Side-chain changes in a minibinder for the JadX-like protein

The target is the JadX-like protein: MTSTVTNDQPATGAGSGSGSGSGSGARAEIAGLLHRYLLSLDDEELDDAWTAGLFTDDAVVAFPVSRHQGADGMAAYHRSALSAFAATQHLGSPAVVELDGPRATLRANLISTHVHHAHHALPQGSLPPLFATGTFVNGEARRTPEGWRLNLLAFRLLWADGSPPPPAR

The starting minibinder is: MDKEGLNKSQLKLIERVEKFEEKNMDFVKKMFAKSTIEIWEKLLKQFEKAVKKGKKGEKKAKKLQKDIEYLLEYMIWLTEKFPWI

Predicted structure:
Amino acid sequence: MTSTVTNDQPATGAGSGSGSGSGSGARAEIAGLLHRYLLSLDDEELDDAWTAGLFTDDAVVAFPVSRHQGADGMAAYHRSALSAFAATQHLGSPAVVELDGPRATLRANLISTHVHHAHHALPQGSLPPLFATGTFVNGEARRTPEGWRLNLLAFRLLWADGSPPPPAR
Amino acid sequence: MDKEGLNKSQLKLIERVEKFEEKNMDFVKKMFAKSTIEIWEKLLKQFEKAVKKGKKGEKKAKKLQKDIEYLLEYMIWLTEKFPWI
Repeated sequence: MTSTVTNDQPATGAGSGSGSGSGSGARAEIAGLLHRYLLSLDDEELDDAWTAGLFTDDAVVAFPVSRHQGADGMAAYHRSALSAFAATQHLGSPAVVELDGPRATLRANLISTHVHHAHHALPQGSLPPLFATGTFVNGEARRTPEGWRLNLLAFRLLWADGSPPPPAR
Repeated sequence: MDKEGLNKSQLKLIERVEKFEEKNMDFVKKMFAKSTIEIWEKLLKQFEKAVKKGKKGEKKAKKLQKDIEYLLEYMIWLTEKFPWI
């Protein structure tokens, strides 16, 4: 008769454990870095604290046609890109994380949707209201004294629909 | 595009357009909805027609030239500088 419903003790039967170290906690933390990055693009004012909570000092973010190197200026780089739109939504897949000691890789799909500012138009025609992209995300993370941090996010364009915004005048 | 009848600035523009298209149109077609690409193509066709009318089409060709210049700079900017997020 089994009747306990209180906090069960963790299983301790892993006498022949297949791995060393705590993989599941680290994987969740690393995947969480990407999830927080994507949510923050749509929901937060980005600043140096945001950068320090997600990235190493030497981190690279590589978009399909531009990139940024280093923590310095990282938030401003993203704010500049986001300011081109009235709103955005970045929807990521679950991340696949592979640990290698103090380093990890992560891979995910990303669908991004951007709403144009009302004043944007093209000569001789209408600007579609949305610009959407599908990208493949390749990332890297490292363990630091403050926890895991991203040192690379690279985005490879898979498809796009709509039109990007015109340059500022 | 048929280059007969273009003045110096129009010829320079069309040469820039052709060079850009040769290098970048596969990328541009990925970035833009088909309807937006059709607007670009229609604009170039209207410009060619206006130039073929000679003096009668000169005012329209000048207006279309400015629209083409704007769209070309926009597409160049996209291929060089705009980060995708």

All structures and binding outcomes here are computed predictions, and none has been measured in an experiment.

Q: The binder's Trp84, in a loop near its C-terminus, rests against the target's Pro64, Val65, Phe131 and Pro164. Does the W84D candidate lose or gain affinity relative to the baseline, here the starting design?

A: It is predicted to lose affinity, and no reliable bound arrangement emerges. A small, charged aspartate is probably a poor substitute for an aromatic ring among these nonpolar residues.

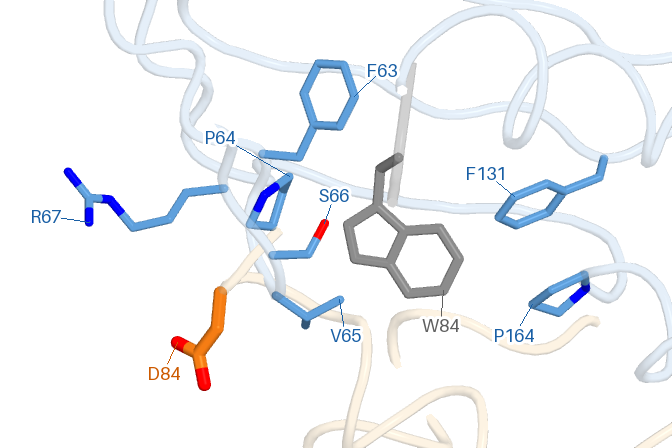
W84D is laid onto the earlier pose, with the old side chain in gray, the new one in orange, and target residues including Pro64, Val65 and Phe131 in blue. Dashes in these pictures mark polar contacts in a single prediction; the description keeps to bonds found in a majority of the models.

Q: Leu71, in the binder's third helix, touches the target's Leu122 and Pro123. Does L71V give better affinity than the baseline has?

A: No, predicted affinity is about equal, so leucine stays. The shorter valine keeps Pro123 but no longer reaches Leu122, which suggests that this extra reach matters little.

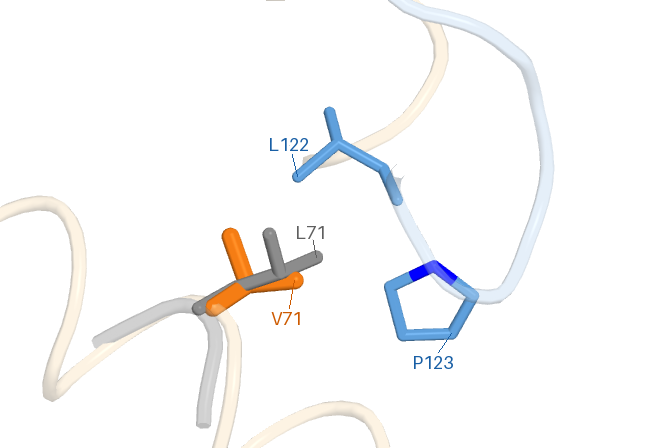
L71V is shown beside the target's Leu122 and Pro123.

Q: Trp77, also in the binder's third helix, lies against the target's Pro167. Would the design bind better or worse after W77Y?

A: Worse, by prediction, and the candidate cannot be placed on the target with confidence. Aromatic faces pair well with proline rings, and tryptophan's broader face may cover this one better than tyrosine's.

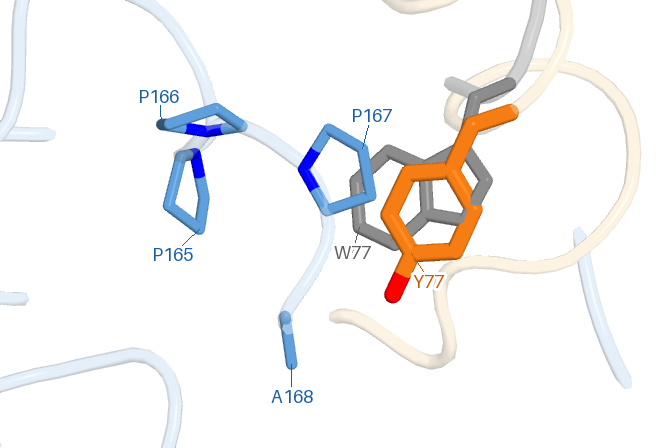
W77Y appears with the target's Pro165, Pro166, Pro167 and Ala168.

Q: The binder's Tyr74, in the third helix, contacts the target's Leu122 and the proline run from Pro164 to Pro167, and hydrogen-bonds to the Pro164 backbone. How does Y74F affect the bound state?

A: Its modelled stability is essentially unaltered, and tyrosine stays. Phenylalanine gives up Pro164 and the hydrogen bond but keeps the other partners, while the binder's Ile39 leaves the target's Gly125. The ring seems to matter more than the hydroxyl.

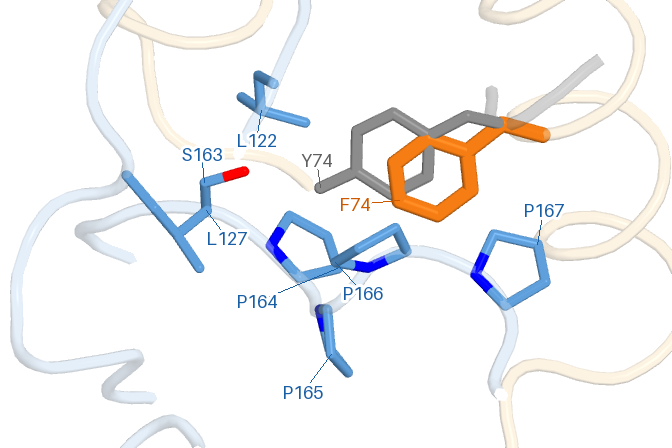
Y74F is shown with the target's Leu122, Leu127 and Pro164 to Pro167.

Q: Asp67, in the binder's third helix, touches the target's Pro123 and hydrogen-bonds to its Gln124. Could you tell me whether D67Y loses or gains affinity?

A: Neither gain nor loss is predicted, so the baseline stands. Tyrosine keeps Pro123 but drops the hydrogen bond. Elsewhere, among other shifts, binder Phe27 gains target Leu157 and binder Thr36 loses its hydrogen bond to target Ser163. These gains and losses may cancel.

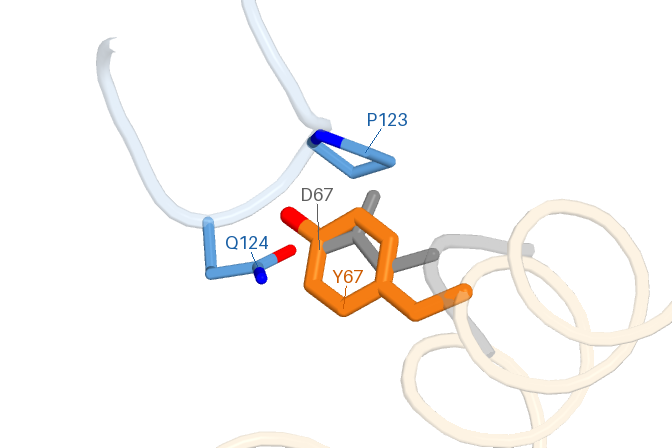
D67Y is drawn next to the target's Pro123 and Gln124.

Q: Met31, in the binder's first helix, nestles against the target's Phe131, Leu157 and Pro164. Does M31W improve on the baseline's affinity?

A: No, predicted affinity is poorer, with no dependable binding position. The bulky, rigid indole probably cannot fit where flexible methionine does.

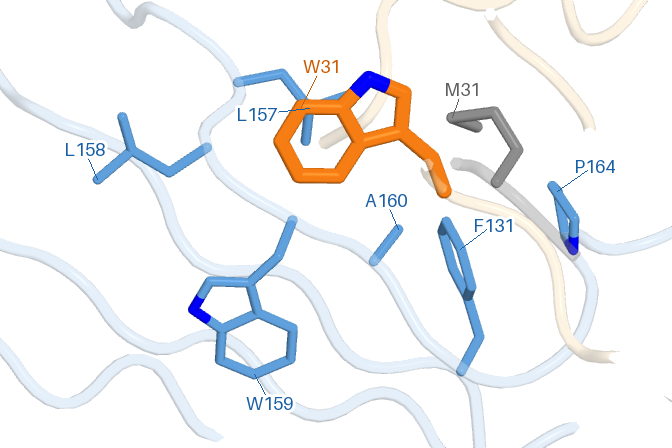
M31W is laid onto the earlier pose, near the target's Phe131, Leu157, Ala160 and Pro164.

Q: The binder's loop residue Trp84 still meets the target's Pro64, Val65, Phe131 and Pro164. Would binding be better or worse after W84Y?

A: Far better, according to the prediction, and this candidate becomes the baseline. Tyrosine settles against the target's Ala81, Ala84, Phe85, Pro164 and Pro165. The binder's Ala33 also gains target Pro128, and its Phe82 gains target Pro164. The slimmer ring may fit more easily between the target's helix and its proline run.

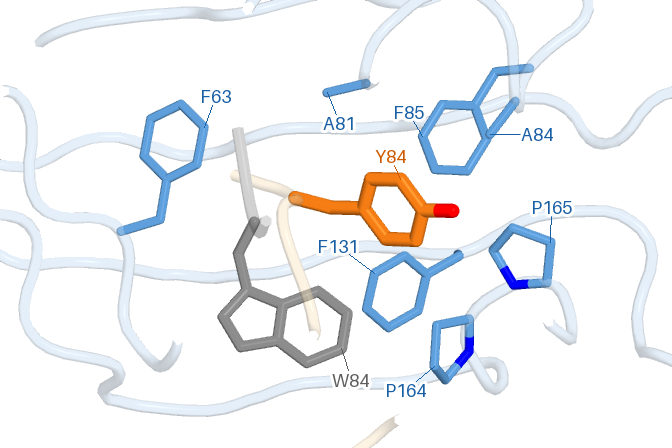
W84Y is shown among the target's Ala81, Ala84, Phe85, Pro164 and Pro165.

Q: Phe32, in the loop after the binder's first helix, lies on the target's Ser163 and Pro164. How would you characterise the impact of F32Y on the bound state?

A: The modelled bound state is strongly destabilised, and the binder's placement becomes uncertain. Only a hydroxyl is added, so the site may lack either room or a hydrogen-bonding partner for it.

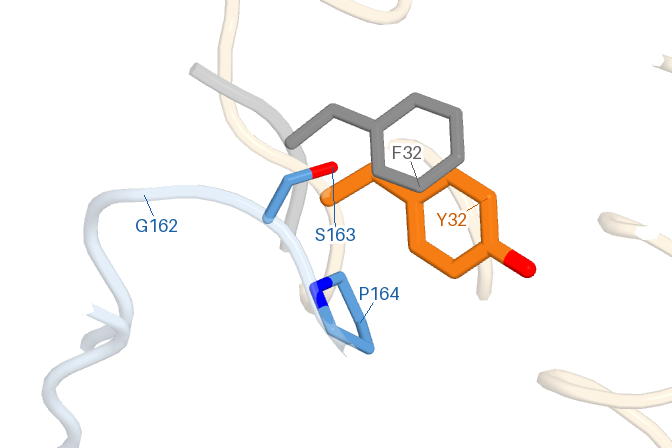
F32Y appears beside the target's Gly162, Ser163 and Pro164.

Q: In the same binder loop, Ala33 touches the target's Pro128 and Gly162, and its backbone hydrogen-bonds to target Ser163. Does A33R lose or gain affinity?

A: It is predicted to lose a great deal, and no trustworthy complex is found. The binder's backbone runs close to the target here, probably leaving little space for a long, charged arginine.

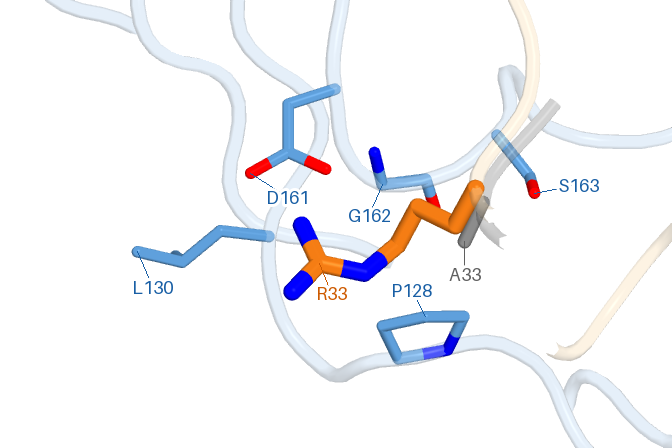
A33R is laid onto the earlier pose, with the target's Pro128, Asp161, Gly162 and Ser163.

Q: In the current baseline, the binder's first-helix Met31 contacts the target's Phe131, Leu157 and Ala160. Does M31V give better affinity?

A: Yes, predicted affinity is better, and M31V joins W84Y in the baseline. Valine touches the target's Ala160 and Pro164, and its backbone hydrogen-bonds to that of target Ser163. New hydrogen bonds also link binder Lys30 to the target's Leu157 backbone, and the binder's Lys81 backbone to target Ser66. A compact hydrophobic side chain may let the chains draw closer, which would fit the poorer result with tryptophan.

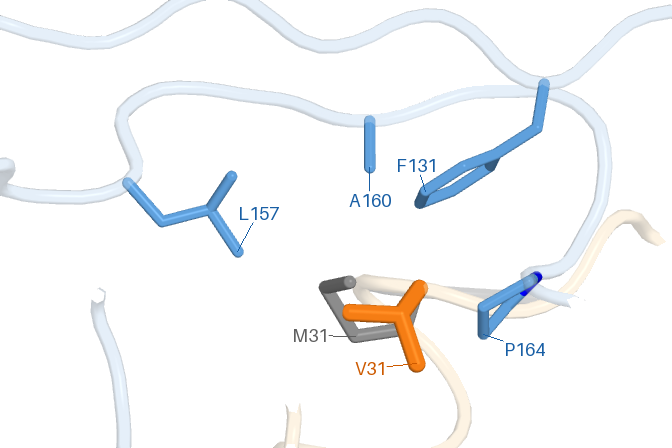
M31V is shown with the target's Phe131, Leu157, Ala160 and Pro164.

Q: The binder's Val31 now sits against the target's Ala160 and Pro164, with a backbone hydrogen bond to its Ser163. Would the design bind better or worse after V31A?

A: Far worse, by prediction, so valine stays. Alanine only grazes the target's Leu157 and Ala160. Binder Lys30 loses both its packing and its hydrogen bond with Leu157, and binder Ala33 parts from target Pro128. The position seems to need enough bulk to fill the gap without crowding it.

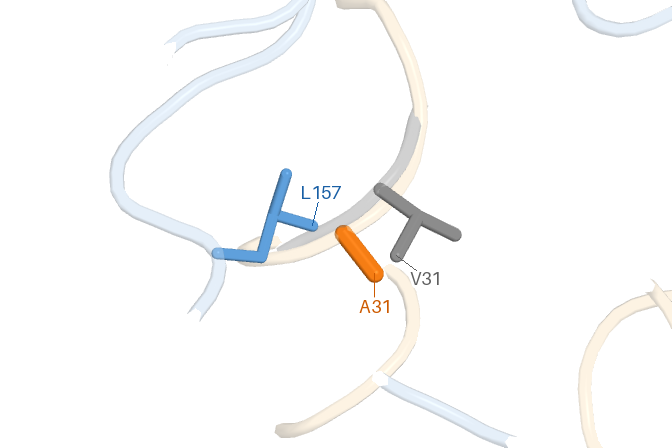
V31A is shown near the target's Leu157, with the earlier binder laid onto the new pose.

Q: Tyr70, in the binder's third helix, leans on the target's Pro123. What does Y70W do to the bound state?

A: Its computed stability is about the same, and the change is not kept. Tryptophan spreads over the target's Leu122, Pro123 and Pro166, but binder Phe82 loses target Leu157 and binder Ile85 loses target Leu110. Wider local contact may be offset by those distant losses.

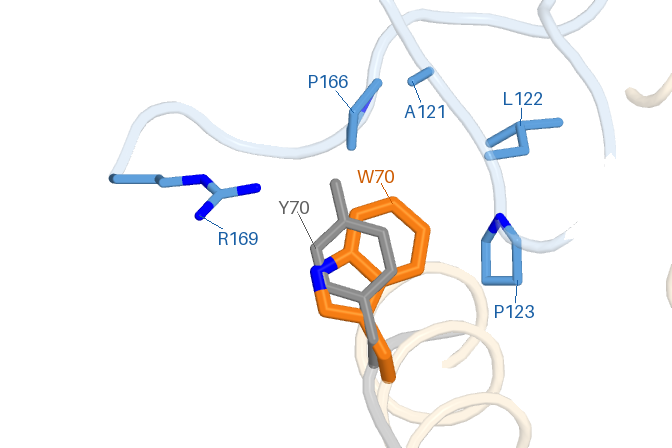
Y70W appears with the target's Leu122, Pro123, Pro166 and Arg169.

Q: The binder's third-helix Tyr74 still spans the target's Leu122 and Pro164 to Pro167, hydrogen-bonding to the Pro164 backbone. Is affinity lost or gained with Y74I?

A: A large loss is predicted, with no convincing bound arrangement. Since phenylalanine is tolerated in an earlier candidate, the missing hydroxyl is unlikely to be the cause. Branched isoleucine probably cannot replace a flat ring against the prolines.

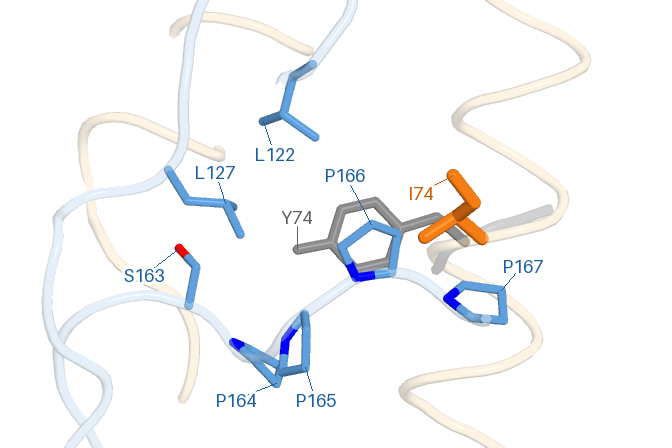
Y74I is laid onto the earlier pose, beside the target's Leu122 and Pro164 to Pro167.

Q: The binder's loop residue Tyr84 contacts the target's Ala81, Ala84, Phe85, Phe131, Pro164 and Pro165. Does Y84A give better affinity than the baseline has?

A: No, predicted affinity is poorer, and tyrosine stays. Alanine just brushes the target's Phe63 and Pro64, and binder Lys81 loses its hydrogen bonding to target Ser66. The binder's Phe82 and Pro83 pick up target Pro165 and Ala81 respectively, but apparently cannot make up for the absent ring.

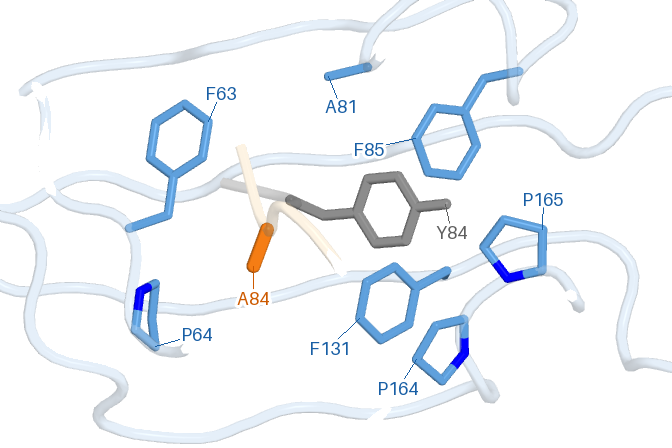
Y84A is shown with the target's Phe63, Pro64, Ala81, Phe85, Phe131 and Pro164.

Q: Leu78, in the binder's third helix, touches the target's Pro164. Would binding be better or worse after L78A?

A: Better binding is predicted, and the change is carried forward. Alanine makes only glancing contact with the target's Val65 and Pro164. The binder's Phe27, Tyr74 and Phe82 gain the target's Leu157, Leu127 and Phe85 respectively, while binder Ala33 loses target Pro128 and binder Lys81 loses its hydrogen bonding to target Ser66. Less bulk may let the aromatic residues settle, though the contacts do not clearly explain the gain.

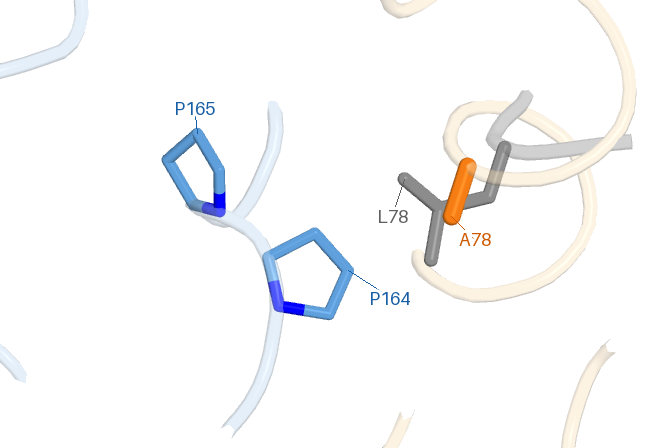
L78A is drawn beside the target's Pro164 and Pro165.

The best design overall carries M31V+L78A+W84Y. It is predicted to bind far better than the start, with a confidently modelled interface, and its sequence is: MDKEGLNKSQLKLIERVEKFEEKNMDFVKKVFAKSTIEIWEKLLKQFEKAVKKGKKGEKKAKKLQKDIEYLLEYMIWATEKFPYI

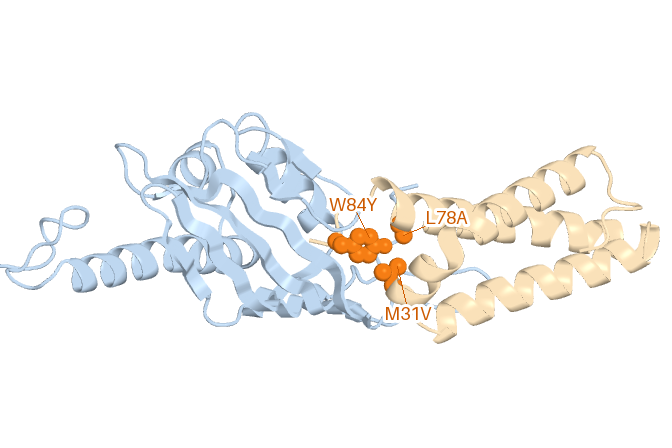
The whole final complex is shown with the target in pale blue, the binder in pale orange, and side chains that differ from the start as orange spheres.

For this target, the predictions favor aromatic side chains around its proline run, Pro164 to Pro167, supplied by the binder's Phe32, Tyr74, Trp77, Phe82 and Tyr84. The choice of ring matters: phenylalanine is preferred to tyrosine at 32, either serves at 74, and tryptophan is preferred to tyrosine at 77. Tyrosine does best of those tried at 84. In the final design it touches the target's Pro64, Val65, Phe131 and Pro164, just as tryptophan does at the start, so its advantage cannot be tied to one set of partners.

Compact side chains are favored where the chains appear to run close: valine at binder position 31 and alanine at 33 and 78. Hydrogen bonds from binder Lys30, Ala33 and Thr36 to the target's Leu157, Gly162 and Ser163 support the modelled interface, and binder Ile85 sits among the target's Leu41, Phe63 and Leu82. Binder positions 67, 70 and 71 tolerate the changes tried without benefiting.

The predictions argue against tryptophan or alanine at binder position 31, an added hydroxyl at 32, arginine at 33, and removing the aromatic ring at 74 or 84.